# Editing a minibinder against a Bacillota nucleoside deaminase

An exposed β-strand poses a particular chemical problem: a partner has to meet its backbone hydrogen bonds while accommodating the side chains alongside. On this Bacillota nucleoside deaminase, the strand mixed hydrophobic and acidic residues and lay beside a short helix and loop.

Target: MELKDDKYYINKAIELAYSAKKKGDNPFGSILVDESGNILMEDENTQITENDITGHPELKIARRAAEKYDKEFLKKCTMYNSAEPCTMCTGAIYWSGIGRIVFGISKKRLNELKSDGEGSIYYSIHELLGNSGKSFEVIGPMDGMKDEVEAPHK

Starting minibinder: SEEELEELIEKLKEEIREKLKNLGVGEQVTIFVKDPKLRRVAAKIAEREFEEVKEEMEEEEEDINRLNVSRQEDGVYIRLKRLPSKKDEEENQ

The predicted pose of the binder on its target:
């Protein structure tokens, strides 16, 4: 079976971001993919429609995955995210045991696209996981997909 | 060229192996890969070399080595870390 590349799966996460946006939620989507390339889980932001300040797709997937799969299996899985996981979600990912994280648009770039000028608290997932006591692979922002990853946020 | 990329790959493999084998208890080291062609394969190279060295160091019963690969806009950071083992901590008591 031919494995699809990271761009293919990031596009799937972007589709979920658009789905969330159409529902009136923040435009964020995520998927969990196993070592063979099968999509195990999909989720999208539900902060507004569910009145849930923690309604981030990354958090929900990490929690559900940890409940369903053991850490050895999850170590070989990849979470694909339309946007860089925030600090809250990075913590959930860390504890879940998911070993590979790919994201489309950086949090830094998202803050630049906001018109209010204040920005938000930003701390890189690269630094958070890179300085941790566990092994991870983190890829992002996605090279060669600038227009696609930014479009839901414009 | 392909020949230049192959040379870069072998150099990277050698550097990863050398640094991992010489890493002291509690130490970490970072290898930065900037070359556009090399960075595309750096994560796979690091993962493969990490696992090979780990197998060669069979005497370790605990998994005390860590590999963190971070692909960012400026390149790929390969972070190698050696954690204190329970054996190391007991010998220092």
């Amino acid at each position: 079976m031919e494995l699809k590349d990271d761009k293919y799966y990031i596009n799937k996460a972007i589709e979920l971001a658009y789905s969330a946006k159409k529902k009136g939620d923040n435009p964020f989507g995520s998927i969990l993919v196993d070592e063979s390339g099968n999509i195990l889980m999909e989720d999208e932001n539900t902060q507004i429609t569910e009145n849930d300040i923690t309604g981030h797709p990354e958090l929900k997937i990490a929690r559900r995955a940890a409940e369903k799969y053991d850490k050895e299996f999850l170590k070989k899985c990849t979470m694909y995210n339309s946007a860089e996981p925030c600090t809250m979600c990075t913590g959930a990912i860390y504890w879940s045991g998911i070993g590979r994280i790919v994201f489309g648009i950086s949090k830094k770039r998202l803050n630049e696209l906001k018109s209010d000028g204040e920005g938000s608290i930003y701390y890189s997932i690269h630094e958070l996981l890179g300085n941790s006591g566990k092994s991870f692979e983190v890829i992002g922002p996605m090279d060669g997909m600038k227009d696609e990853v930014e479009a839901p946020h414009k | 060229s392909e020949e230049e990329l192959e040379e870069l790959i072998e150099k990277l493999k050698e550097e990863i192996r050398e640094k991992l084998k010489n890493l002291g208890v509690g130490e970490q080291v970072t290898i930065f890969v900037k070359d556009p062609k090399l960075r595309r394969v750096a994560a796979k190279i690091a993962e493969r070399e990490f696992e090979e060295v780990k197998e060669e160091m069979e005497e370790e019963e605990e998994d005390i080595n860590r590999l963190n690969v971070s692909r960012q806009e400026d390149g790929v950071y390969i972070r190698l870390k050696r954690l204190p083992s329970k054996k190391d901590e007991e010998e220092n008591q």

All structures and changes in binding came from computation, not experiment. The binder's second strand paired with target F136 to G140, while its third reached the helix and loop. Each trial edited the best design so far, called the template. Residues numbered above 93 are the target's; the rest are the binder's unless specified.

## Trial 1: L67->Y, N68->Y, S70->F, Q72->H

On the second strand, L67 and N68 hydrogen-bonded around F136, while S70 and Q72 touched H126. Predicted affinity fell sharply. No reliable pose emerged; four aromatic rings may have crowded the strand.

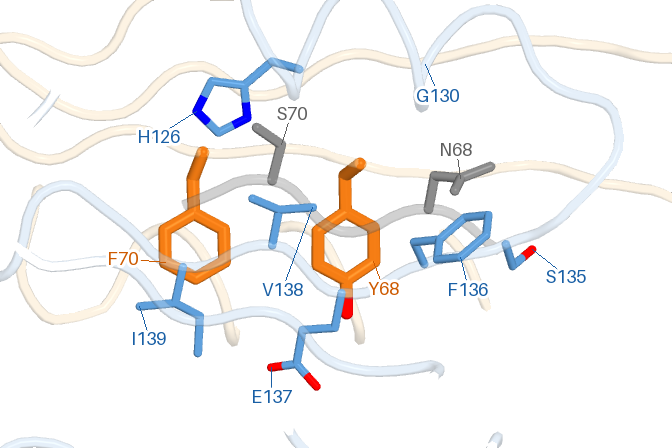
N68->Y and S70->F near H126, G130 and F136, with old side chains gray, new ones orange and target residues blue. These views use one predicted model apiece and draw its polar contacts as dashes; the text counts only contacts that most of the models share.

## Trial 2: R66->E, Q72->E, E73->D, K81->M

R66 and K81 hydrogen-bonded to the target loop's backbone, Q72 touched H126, and E73 rested on P141. The variant was predicted to bind much worse. Its placement was uncertain, perhaps because two hydrogen-bond donors disappeared as negative charge grew.

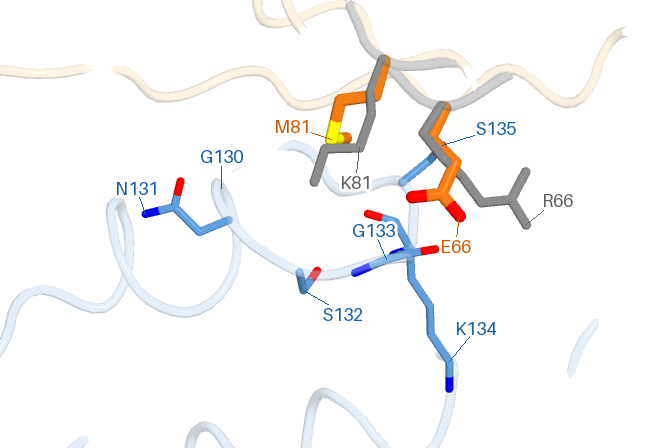
R66->E and K81->M near S132 and G133, overlaid on the template's pose.

## Trial 3: L67->F

L67 bonded to S135 and F136 through its backbone. Phenylalanine came out behind in the prediction. Without a dependable pose, the cause remained unclear.

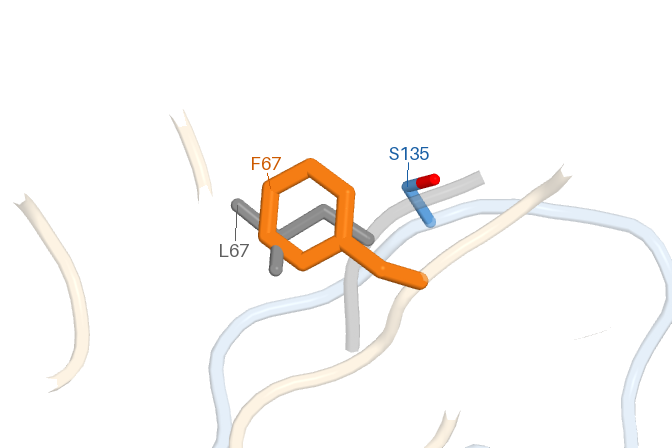
L67->F beside S135.

## Trial 4: R71->Q

R71 paired with the V138 and G140 backbones and lay against I139. Predicted affinity rose, making this the template. Glutamine kept those contacts and R66 lost touch with S135, so the contacts did not explain the gain.

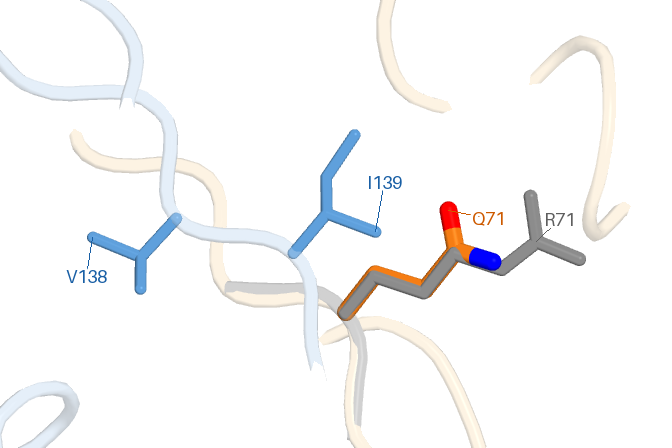
R71->Q beside V138 and I139.

## Trial 5: S70->T

S70 nestled against H126 and hydrogen-bonded to it. Threonine was far inferior by the score. No convincing pose formed; the extra methyl may have hindered the hydroxyl's approach to histidine.

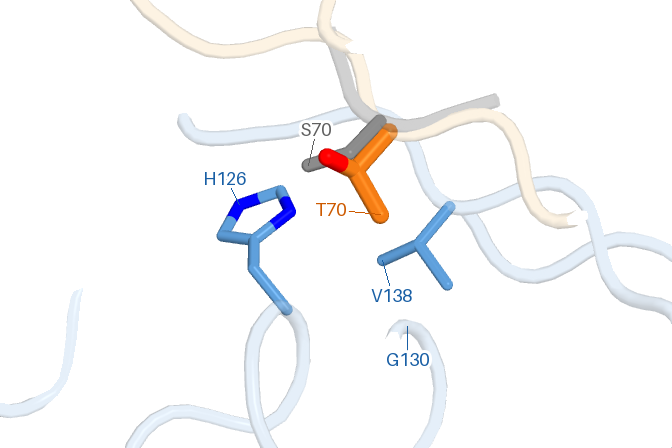
S70->T near H126, G130 and V138.

## Trial 6: R66->V, L67->W, Q71->H, K81->A

R66 and K81 gripped the target backbone around S132, while L67 and Q71 paired with its strand. Predicted affinity decreased. W67 touched S135 and H71 bonded to E137, but V66 only contacted G133, A81 made no lasting contact, and N68 lost its F136 bond. The lost hydrogen bonds probably outweighed the additions.

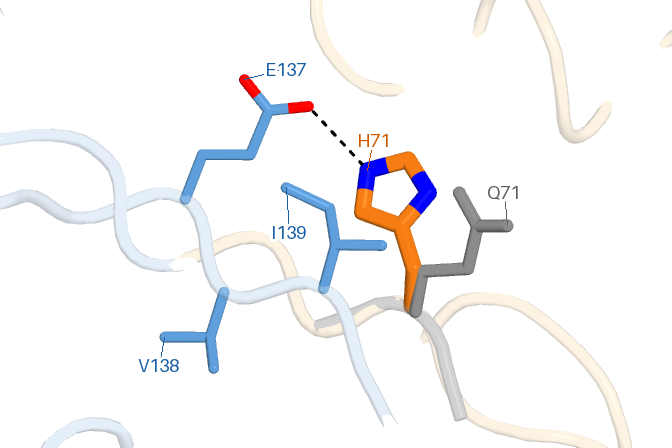
Q71->H near E137, V138 and I139.

## Trial 7: R66->T, Q72->Y, R79->L, K81->Y

R66, R79 and K81 donated hydrogen bonds between G130 and G133, R79 also formed a salt bridge with E127, and Q72 touched H126. This set came out far behind in the prediction. It could not be placed reliably, plausibly because three basic contacts went at once.

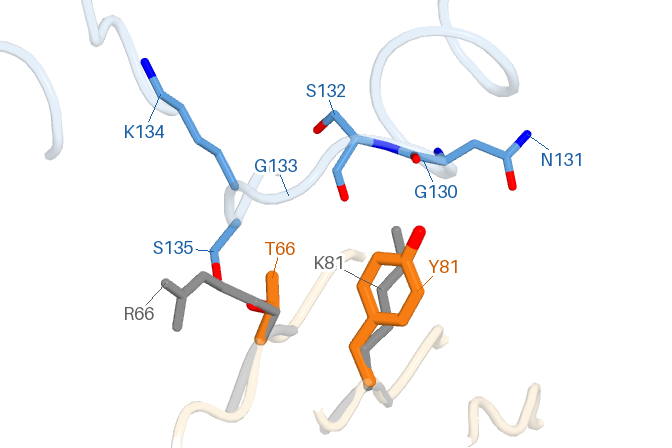
R66->T and K81->Y near G130 to S135, overlaid on the template's pose.

## Trial 8: R66->F, L67->D, N68->R, Q72->K

R66, L67 and N68 hydrogen-bonded along G133 to F136, and Q72 met H126. Predicted affinity dropped steeply. With no trustworthy pose, no single edit could be blamed, though aspartate generally suits β-strands poorly.

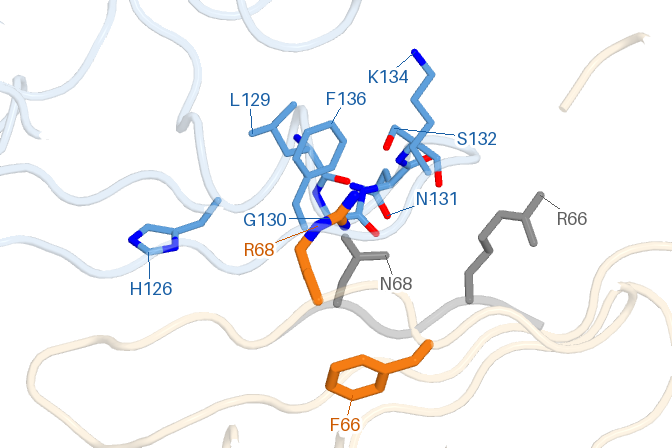
N68->R and R66->F near L129, G130 and F136, overlaid on the template's pose.

## Trial 9: Q71->E

Q71 lay against I139 and paired with V138 and G140. Glutamate was predicted to bind far worse. The pose was unresolved, but repulsion from nearby E137 was a likely cause, since the edit added charge with little change in shape.

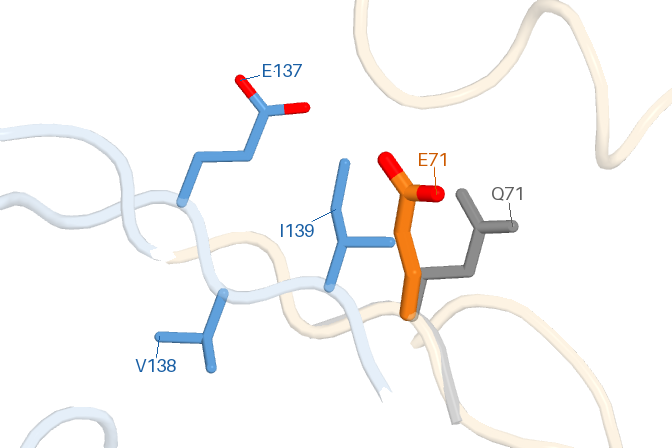
Q71->E near E137 and I139, overlaid on the template's pose.

## Trial 10: Q72->R

Q72, at the end of the second strand, leaned on H126. Predicted affinity increased, and the edit joined the template. Arginine kept that contact and formed a salt bridge with E127, probably helped by its long reach. New contacts from R39 to D143 and Q93 to W95 may also have contributed.

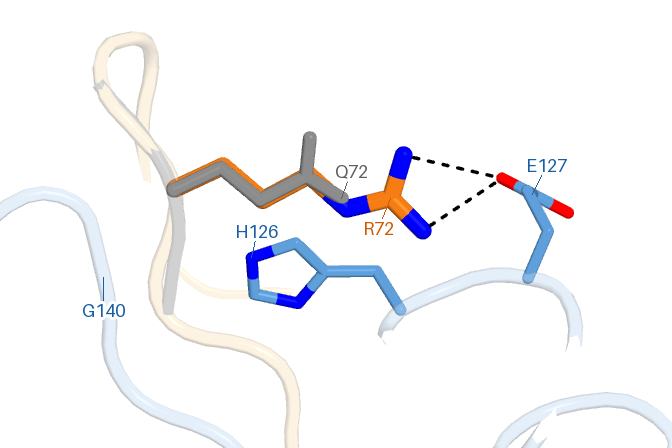
Q72->R near H126 and E127.

## Trial 11: F32->E, E47->K, N68->M, V69->I

F32 had no lasting target contact, and E47, on the second helix, sat near like-charged E137. N68 touched G130 and bonded to the K134 and F136 backbones, while V69 paired with F136 and V138. The variant was superior by the score, and all four edits were carried forward.

M68 traded hydrogen bonds for packing against H126, L129, G130, F136 and V138. K47 formed a salt bridge with E137, although it also approached positive R100. I69 kept valine's contacts and E32 stayed clear. Q71 gained a bond to E137, while the R39 and Q93 contacts vanished. Hydrophobic burial and charge pairing both plausibly helped, but neither was tested alone.

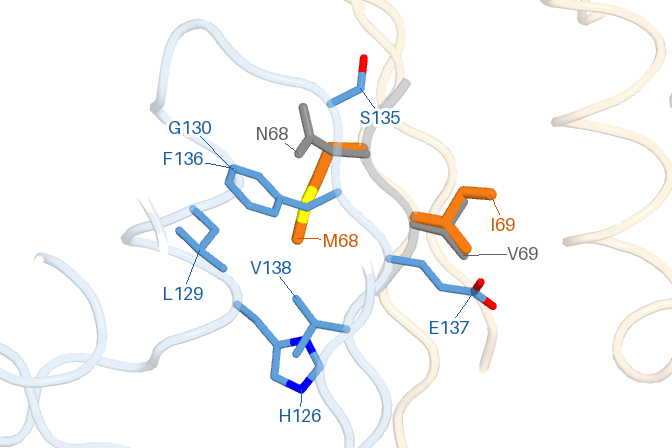
N68->M and V69->I near L129, F136, E137 and V138.

## Trial 12: L67->M, S70->T, Q71->E, R79->K

L67 paired with F136, while S70, Q71 and R79 hydrogen-bonded to H126, E137 and N131, respectively. Predicted affinity decreased greatly. The strand pairing survived, but those three bonds and R72's salt bridge were lost, and E71 sat near E137. This fitted the earlier single edits at 70 and 71.

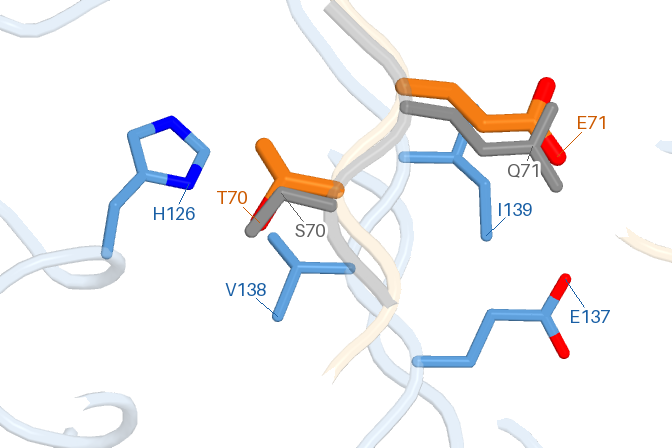
Q71->E and S70->T near H126 and E137.

## Trial 13: R66->V

R66 lay against G133 and K134, bonding to the G133 backbone. Predicted affinity was essentially unchanged, and the template stayed. Valine kept the packing without the hydrogen bond, suggesting that bond was dispensable here.

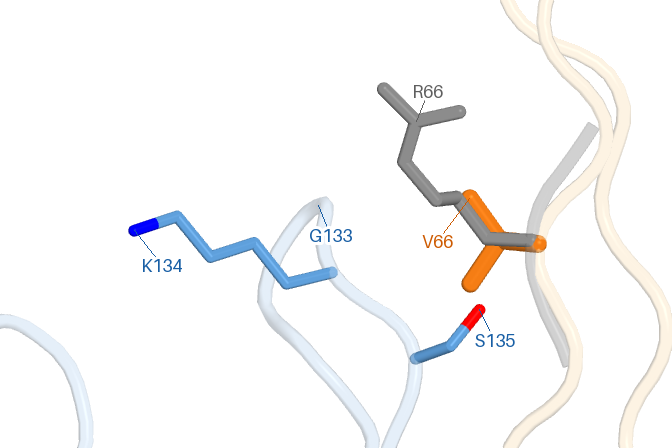
R66->V beside G133 and K134.

## Trial 14: Q71->N

Q71 bonded to E137 alongside its backbone pairing and I139 contact. Asparagine came out level in the prediction and was not adopted. The shorter amide lost only the E137 bond, which apparently contributed little.

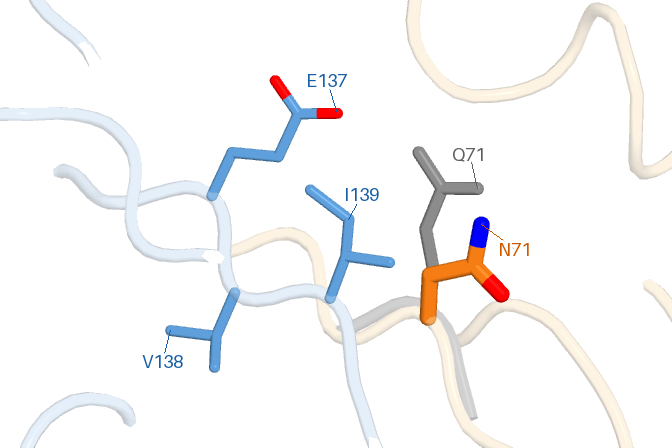
Q71->N near E137 and I139.

## Trial 15: R66->Q, L67->V, Q71->H, E73->K

R66 bonded to G133, L67 and Q71 paired with the target strand, and E73 rested on P141. The combination was predicted to bind much worse. Q66 bonded to K134 instead and V67 stayed paired, but H71 lost the G140 bond, K73 left P141, and R79 lost its N131 bond. That end of the strand may have loosened.

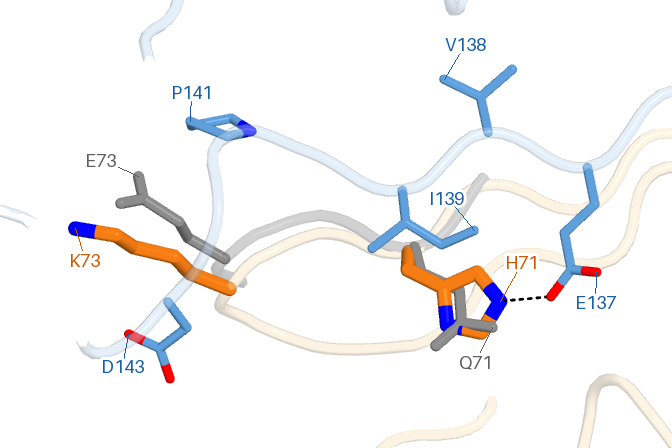
Q71->H and E73->K near E137, I139 and P141.

## Trial 16: L67->Y

L67 still held S135 and F136 through its backbone. Tyrosine scored about the same, so leucine remained. The ring added packing against both residues, while Q71 lost its E137 bond. Why phenylalanine had fared worse was unclear, although it was tried on an earlier template.

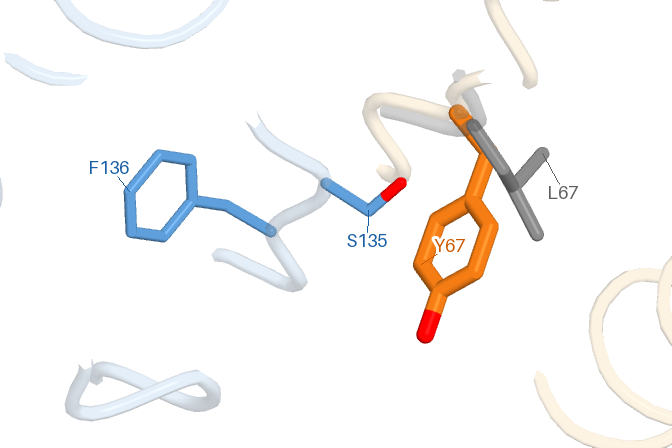
L67->Y beside S135 and F136.

## Trial 17: R66->H

R66 covered G133 and K134 and bonded to the G133 backbone. Predicted affinity fell sharply. Histidine kept the packing and bonded to the K134 backbone instead. Since valine had managed without either bond, the contacts left this drop unexplained.

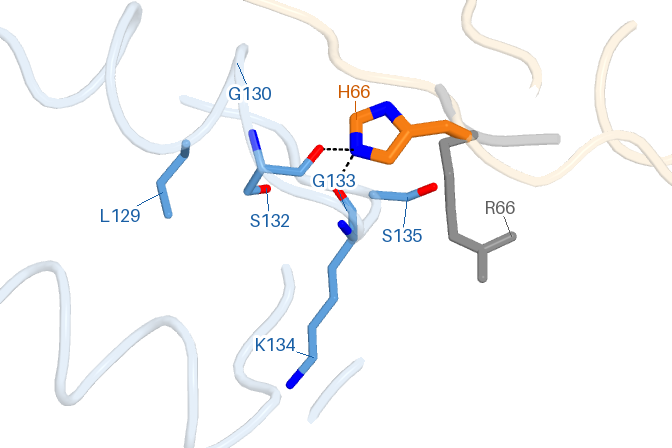
R66->H near G133, K134 and S135.

## What this target wants

The best design came from trial 11 and carried F32->E, E47->K, N68->M, V69->I, R71->Q and Q72->R. It was predicted to bind far better than the start, with a confidently modelled interface.

Final design: SEEELEELIEKLKEEIREKLKNLGVGEQVTIEVKDPKLRRVAAKIAKREFEEVKEEMEEEEEDINRLMISQREDGVYIRLKRLPSKKDEEENQ

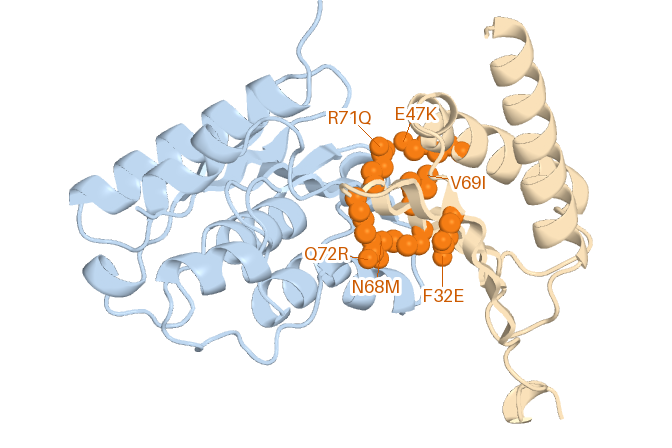
The final complex, with the target pale blue, the binder pale orange and changed side chains as orange spheres.

The predictions favored backbone pairing through binder positions 67, 69 and 71, with serine at 70 against H126 and a neutral amide at 71. They favored arginine at 72, facing E127. Methionine in the hydrophobic patch at 68, isoleucine at 69 and lysine at 47 near E137 were supported only as part of a group. R79 and K81 supplied hydrogen bonds around G130 to S132, and every variant replacing either fared worse, though always with other edits present.

Position 66 accepted arginine or valine, and 67 leucine or, on the final template, tyrosine. The predictions argued most strongly against glutamate at 71, threonine at 70 and histidine at 66, and more mildly against phenylalanine at 67.